Sequence changes in a nanobody modelled against an FAD/FMN-containing dehydrogenase from Myxococcia

The target was an FAD/FMN-containing dehydrogenase from Myxococcia, and the binder was a nanobody. Both are numbered sequentially along the chains shown.

Target sequence: MRWILLAAGPALLVALAAGGEPLAIGDRLEPVGLEDQHGESHTIDTAVKRLLFSRDMDGGDVLKEAVADQTGESLGALGAVYVADIHEMPGLVARLFAIPAMRKRAYPVLLDRDGTATANLPDEEGKATILVLDGLVLKEAHHLATVEAVRAQLGLAAREAD

Starting binder sequence: EVQLQESGGGLVQAGGSLRLSCAASGSISSSDLVGWYRQAPGKQREVVAVIFRRRYTPYVDSVKGRFTISRDNAKNTVYLQMNSLKPEDTAVYYCNVHLGRDDEDQEWGKGTLVTVSS

The structures and the verdicts on binding below were all computed from modelled interfaces; none was measured.

Against the running best, which at this point was the starting binder, the mutant combining I28T, P58F and R101V was predicted to win on binding. Position 58 lies in CDR2, where the original proline rested only on the target's Phe97. The new phenylalanine reached Met57, Val93 and Phe97, and its larger aromatic surface probably suited this nonpolar patch. In CDR1, residue 28 had no steady target contact before or after. In CDR3, Val101 only grazed the target's Glu88, where Arg101 had made no steady contact. The binder's Asp103 gained a salt bridge with the target's Arg95, while Phe52 lost Met89 and Tyr56 lost Val93. The three substitutions were not separated, so none can be credited alone. All three were carried forward.

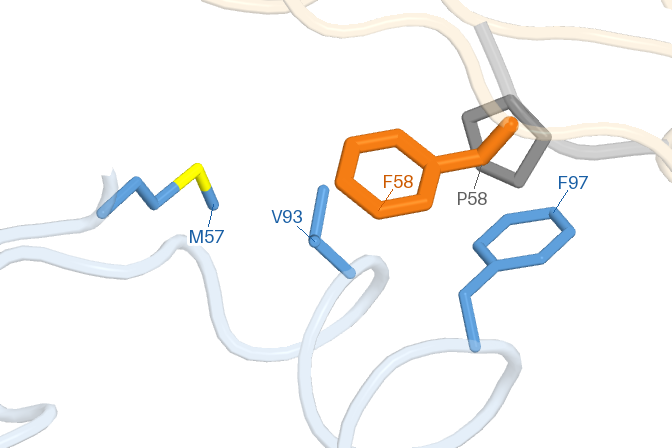
Close-up of P58F with the target's Met57, Val93 and Phe97; the old side chain is gray, the new one orange and the target's residues blue. Here and below, any dashes link polar atoms that lie close in one sampled model; some don't hold up in repeat predictions, and the text doesn't count them.

Applied to this binder, the CDR2 substitutions R55K, F58W and Y59H were together predicted to be detrimental to binding the target. Arg55 had formed a salt bridge with the target's Asp58, and Lys55 kept no steady contact there. Trp58 exchanged Met57 and Val93 for Leu96 while holding Phe97, and His59 lost the light touch that Tyr59 had on Phe97. The modelled pose also shifted: the binder's Val47 left Leu96 and Phe97, and Phe52 exchanged Pro90 for Val93 and Phe97. Loss of the charge pairing with Asp58 may have contributed, although the three changes cannot be told apart. The running best was kept.

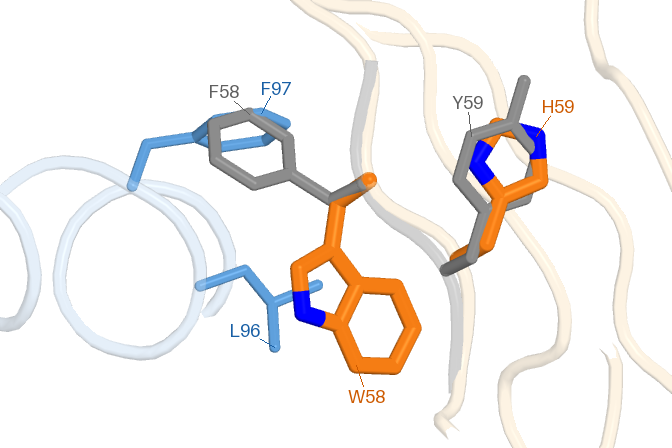
Close-up of F58W and Y59H with the target's Leu96 and Phe97, the old binder laid onto the new pose.

The mutant carrying R55H, F58V and D103E was predicted to bind the target much worse. In the running best, Arg55 paired with the target's Asp58, Phe58 covered Met57, Val93 and Phe97, and Asp103 paired with Arg95. The model settled on no reliable placement for the mutant, so no new contacts can be described. Valine is smaller than phenylalanine and not aromatic, so it may have covered the nonpolar patch less well, but the shares of the three substitutions remain unknown. None was retained.

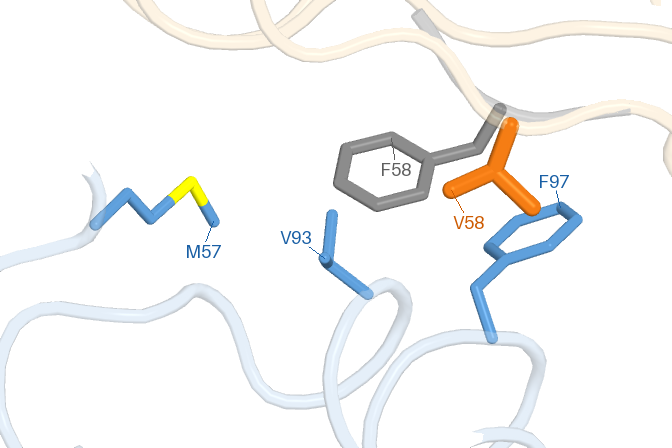
Close-up of F58V with the target's Met57, Val93 and Phe97, the variant laid onto the earlier design's pose.

Following R53L, Y56N and D103Y, predicted binding to the target was greatly reduced. Arg53 and Tyr56 belong to CDR2, and Asp103 to CDR3. Before the change, Arg53 formed a salt bridge with the target's Glu88, Tyr56 packed against Met57 and hydrogen bonded to Asp58, and Asp103 paired with Arg95. No dependable pose was obtained afterwards. Leucine and tyrosine carry no charge to replace the two salt bridges, which may be part of the reason, but the combination does not show which loss mattered. The running best stayed as it was.

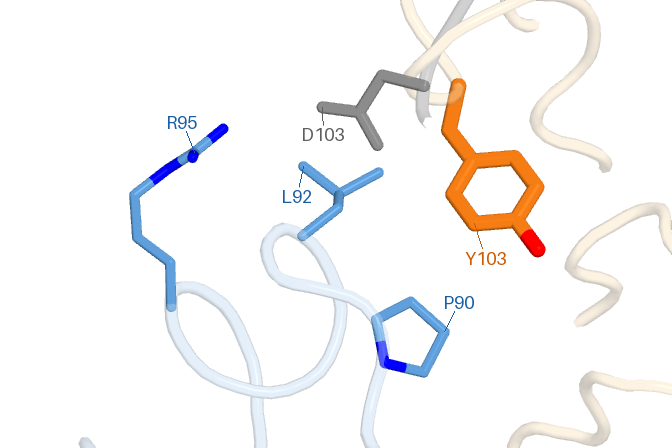
Close-up of D103Y with the target's Pro90, Leu92 and Arg95.

Grafting Y56R onto the running best was predicted to leave its grip on the target about unchanged. Tyr56 had packed on the target's Met57 and hydrogen bonded to Asp58. Arg56 still packed on Met57, hydrogen bonded to that residue's backbone, and formed salt bridges with Asp58 and Asp61. Elsewhere, the binder's Val50 lost its packing on Phe97. A positive charge suits this acidic pair, and the new salt bridges may have roughly offset what was lost. Tyr56 was retained in the running best.

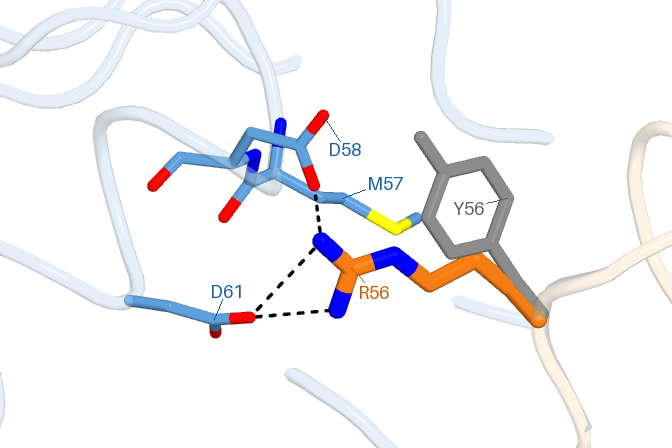
Close-up of Y56R with the target's Met57, Asp58 and Asp61, the old binder laid onto the new pose.

Against the running best, H98Q was predicted to win on binding. This CDR3 histidine had only brushed the target's Leu92, and the glutamine made no steady contact at all. Around it, the binder's Val101 came to pack on Glu88, while Val50 lost Phe97 and Asp103 lost its salt bridge with Arg95. The contacts therefore do not explain the gain. They do show that the Asp103 pairing could disappear without a predicted penalty in this setting. H98Q joined the running best.

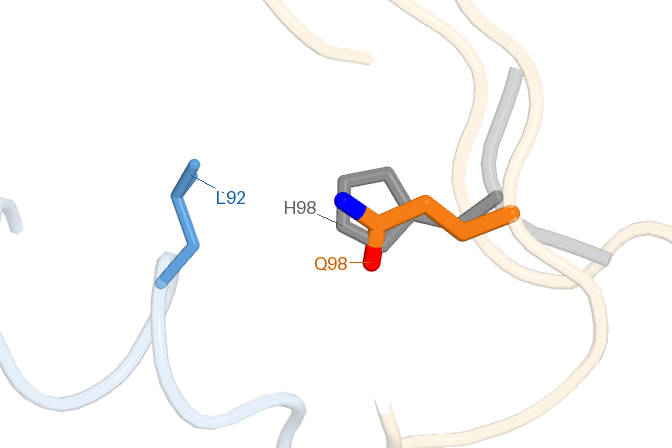
Close-up of H98Q with the target's Leu92.

Applied to this binder, D32I and F52L together were predicted to be beneficial for binding the target. Asp32, in CDR1, had no steady target contact, whereas Ile32 packed on Pro90. In CDR2, Phe52 had covered Met57, Met89 and Pro90, and the smaller Leu52 kept only Pro90. The binder's Val47 also gained Leu92, and the side chain of Arg53 gained a hydrogen bond to the backbone of Glu88. Replacing a charged side chain with a nonpolar one beside a proline is a plausible source of the gain, but the pair was not separated. Both substitutions were carried forward.

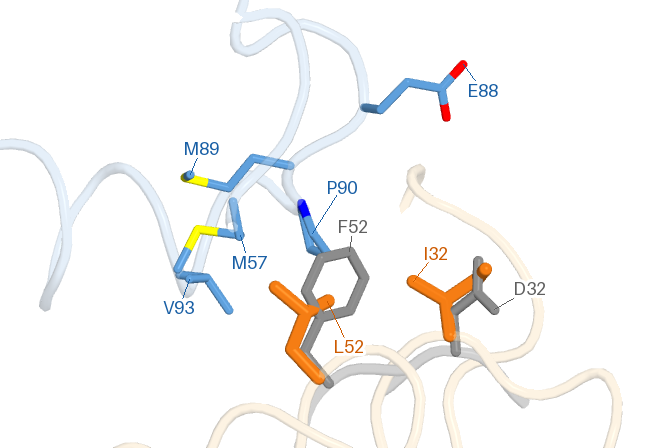
Close-up of F52L and D32I with the target's Met57, Glu88, Met89, Pro90 and Val93.

The single substitution Y56E was predicted to make the binder bind the target much worse. In the running best, Tyr56 packed on Met57 and hydrogen bonded to both the side chain and the backbone of Asp58. Glu56 kept the Met57 packing but neither hydrogen bond. The binder's Leu33 also lost Val93, and Arg53 lost both its salt bridge and its hydrogen bond with Glu88. A negative charge facing Asp58 and Asp61 would be expected to repel them, which is the likeliest reading of this result. Tyr56 stayed.

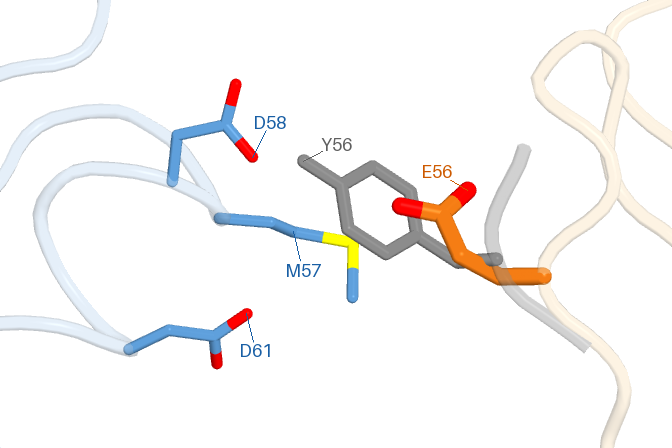
Close-up of Y56E with the target's Met57, Asp58 and Asp61.

Following S31I, predicted binding to the target was essentially unaltered. Position 31, in CDR1, made no steady target contact as serine or as isoleucine. Nearby packing changed a little: the binder's Val50 gained Phe97, and Val47 lost Leu92. With no direct contact at stake, a small effect is unsurprising. The substitution was not adopted.

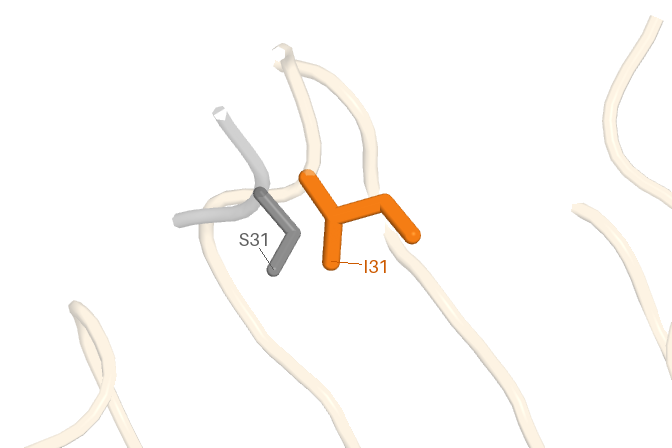
Close-up of S31I; no target residue lies close enough to be drawn.

Grafting Y59F and V101D onto the running best was predicted to loosen its grip on the target. Phe59 grazed Phe97 just as Tyr59 had. In CDR3, Val101 had packed on Glu88, but Asp101 only skimmed it. The binder's Val47 gained Leu96 and Phe97, while Val60 lost Phe97. Placing an aspartate beside a glutamate sets like charges together, which may account for the loss, although Y59F was not tested alone. Neither substitution was kept.

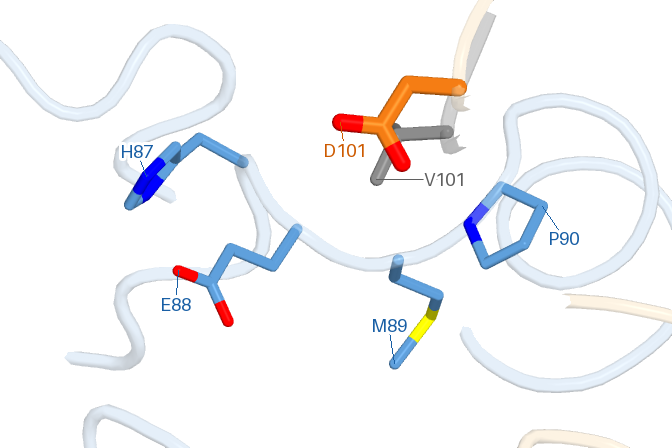
Close-up of V101D with the target's His87, Glu88, Met89 and Pro90.

Against the running best, V34T and Y56R together were predicted to lose on binding. Residue 34, in CDR1, had no steady target contact in either form. Arg56 again packed on Met57 and paired with Asp58 and Asp61, replacing the hydrogen bonds of Tyr56 to Asp58. Leu52 exchanged Pro90 for Met57, Leu33 lost Val93, and the Arg53 hydrogen bond to the backbone of Glu88 disappeared. Two contacts were gained: a salt bridge from Arg54 to Asp58, and a hydrogen bond between the backbones of Val101 and the target's Gly91. Y56R alone had been about neutral in an earlier background, so the deficit may come from V34T, from the changed background or from the pairing. The running best was unchanged.

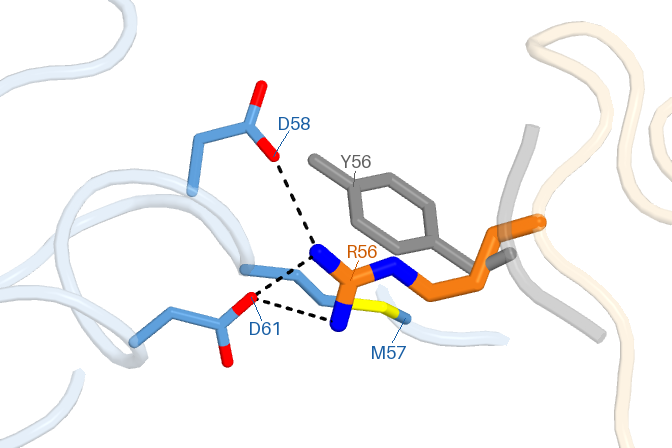
Close-up of Y56R with the target's Met57, Asp58 and Asp61.

Applied to this binder, L33I, Y56H and Q98V were together predicted to be strongly detrimental to binding the target. In CDR1, Leu33 had packed on Val93, whereas Ile33 packed on Pro90 and Leu92. His56 kept Met57 but lost both hydrogen bonds to Asp58. Val98, in CDR3, grazed Leu92 where Gln98 had grazed Pro90. The binder's Val47 exchanged Leu92 for Leu96 and Phe97, Tyr37 lost Leu92, and Arg53 lost its hydrogen bond to the backbone of Glu88. Weaker polar contact with Asp58 may have contributed, but no single substitution can be blamed. All three were dropped.

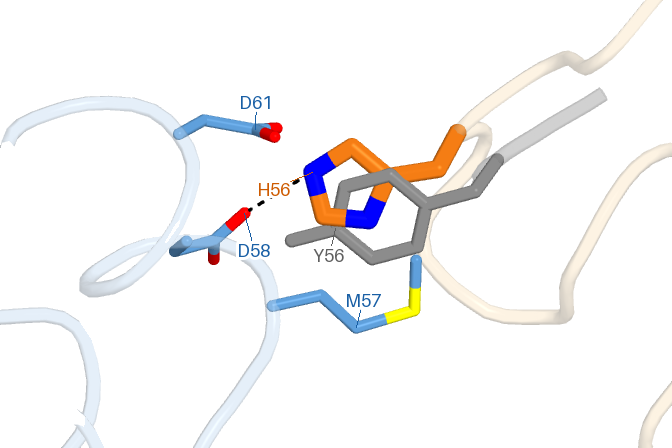
Close-up of Y56H with the target's Met57, Asp58 and Asp61.

The mutant with L33K, L52I and Y59Q was predicted to bind the target much worse. Leu33 had packed on Val93 and Leu52 on Pro90, while Tyr59 only touched Phe97 lightly. The modelled position of the mutant was too uncertain for its contacts to be read. A charged lysine is a poor match for a nonpolar neighbor such as Val93, which offers one possible reason, though L52I and Y59Q were changed at the same time. The running best was retained.

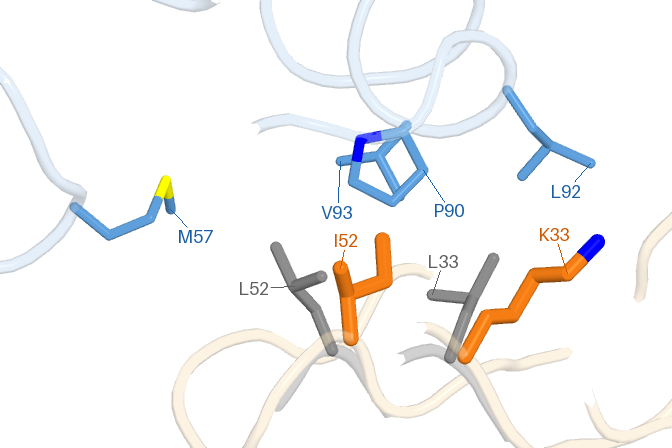
Close-up of L52I and L33K with the target's Met57, Pro90, Leu92 and Val93, the variant laid onto the earlier design's pose.

Following R53G, predicted binding to the target was about unaltered. Arg53 had held Glu88 through a salt bridge and a hydrogen bond to its backbone, and Gly53, having no side chain to reach with, made no steady contact. Tyr56 gained a hydrogen bond to Asp61, which may have made up part of the difference. Arg53 was kept.

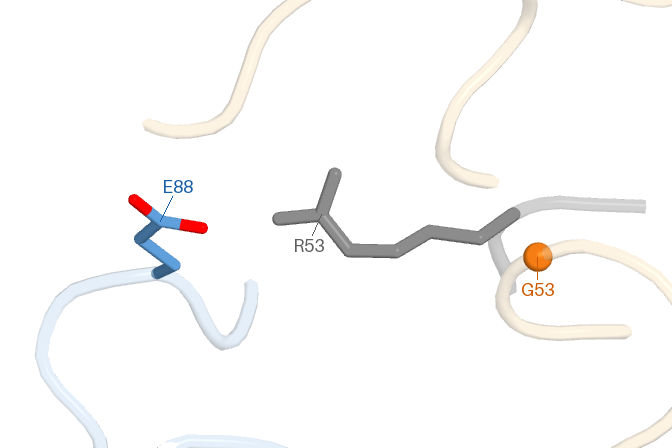
Close-up of R53G with the target's Glu88.

Grafting L52V, F58W and Y59N onto the running best was predicted to loosen its grip on the target greatly. Leu52 had packed on Pro90, Phe58 on Val93 and Phe97, and Tyr59 had lightly touched Phe97. No trustworthy pose emerged for the mutant. Valine is smaller than leucine and may have covered Pro90 less fully, but the three effects cannot be separated. None of the substitutions was carried forward.

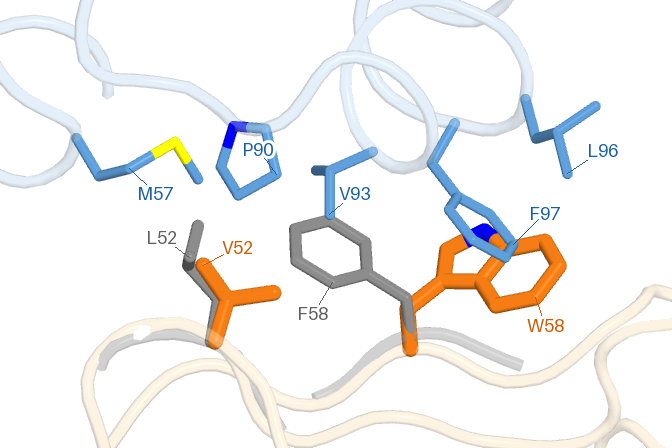
Close-up of F58W and L52V with the target's Met57, Pro90, Val93, Leu96 and Phe97, the variant laid onto the earlier design's pose.

Against the running best, R53I, Y56H and F58W together were predicted to lose on binding by a wide margin. Ile53 made no steady contact in place of the Arg53 interactions with Glu88. His56 merely grazed Phe97, giving up Met57 and Asp58, and Trp58 packed on Leu96 and Phe97 instead of Val93 and Phe97. The pose shifted as well: Leu33 moved from Val93 to Leu92, Tyr37 and Val47 lost Leu92, and Val50 and Leu52 gained Phe97. The new nonpolar contacts apparently did not compensate for the lost polar ones. The running best remained in place.

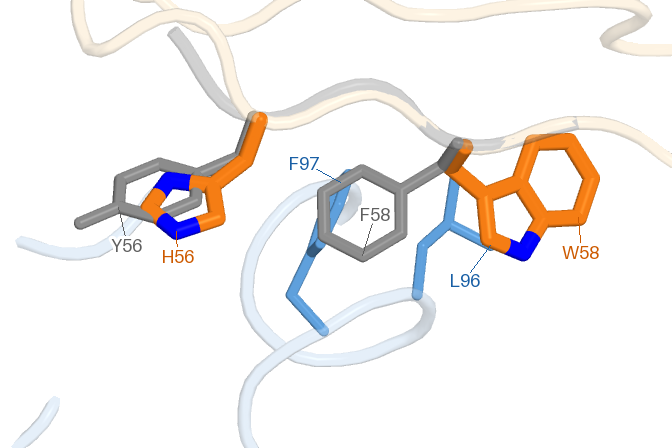
Close-up of F58W and Y56H with the target's Leu96 and Phe97, the old binder laid onto the new pose.

Applied to this binder, L33P alone was predicted to be strongly detrimental to binding the target. Leu33 had packed on Val93, and Pro33 packed on Pro90 instead. Ile32 lost Pro90, Arg55 lost its salt bridge with Asp58, and Arg53 lost its hydrogen bond to the backbone of Glu88. In return, Leu52 gained Val93, Arg54 paired with Asp58, and Tyr56 hydrogen bonded to Asp61. The contact changes point both ways and do not fully explain so large a drop. Leu33 was retained.

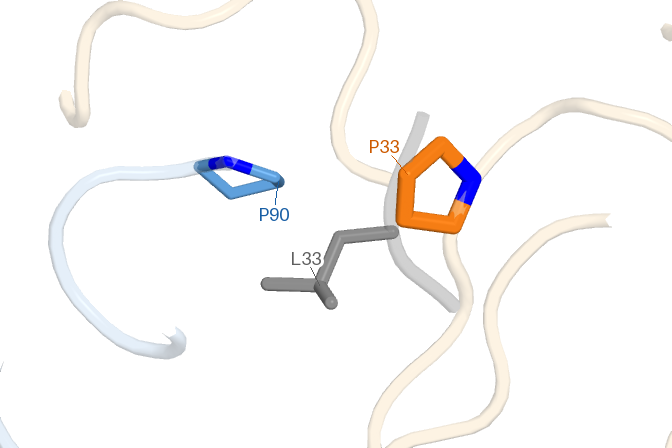
Close-up of L33P with the target's Pro90, the old binder laid onto the new pose.

The overall best was therefore the binder that combined I28T, D32I, F52L, P58F, H98Q and R101V. It was predicted to be far better than the starting binder, with a confidently modelled interface.

Final binder sequence: EVQLQESGGGLVQAGGSLRLSCAASGSTSSSILVGWYRQAPGKQREVVAVILRRRYTFYVDSVKGRFTISRDNAKNTVYLQMNSLKPEDTAVYYCNVQLGVDDEDQEWGKGTLVTVSS

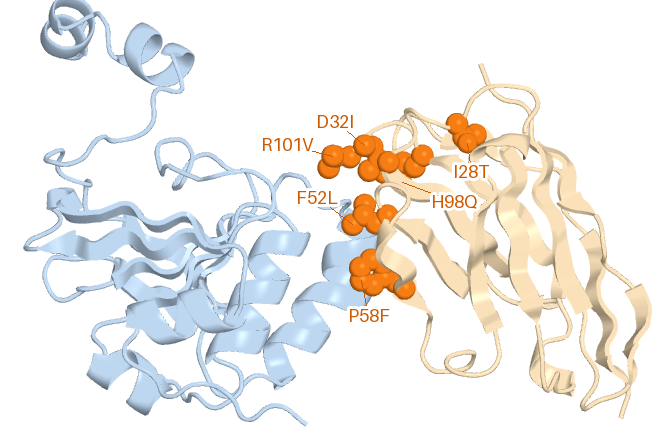
The whole final complex, with the target pale blue, the binder pale orange and the side chains that differ from the start shown as orange spheres.

The predictions favor a binder that covers a nonpolar patch on this target, formed by Met57, Pro90, Leu92, Val93 and Phe97, while answering the acidic residues beside it, Asp58, Asp61 and Glu88. In the best design, Ile32 and Leu52 met Pro90, Leu33 met Val93, Tyr37 and Val47 met Leu92, and Phe58 covered Val93 and Phe97. These positions call for nonpolar or aromatic side chains. Leucine is the safest choice at 33, since proline alone was strongly unfavorable there, and isoleucine and lysine appeared only in groups that fared much worse. Phenylalanine is favored at 58; tryptophan and valine occurred only in losing combinations, so their own effects remain uncertain. The same caution applies to isoleucine and valine at 52.

Facing the acidic residues, Tyr56 is the best-supported choice. Arginine there was about neutral alone but part of a losing pair later, and glutamate should be avoided. Arg55 is worth keeping for Asp58, because lysine and histidine were seen only in losing groups. Arg53 engages Glu88 but seems dispensable, as glycine did about as well. In CDR3, Val101 suits the space beside Glu88 better than aspartate appears to, and glutamine is preferred to histidine at 98, for reasons the contacts do not reveal. Overall, the predictions advise against adding negative charge near Asp58, Asp61 or Glu88, and against disturbing Leu33.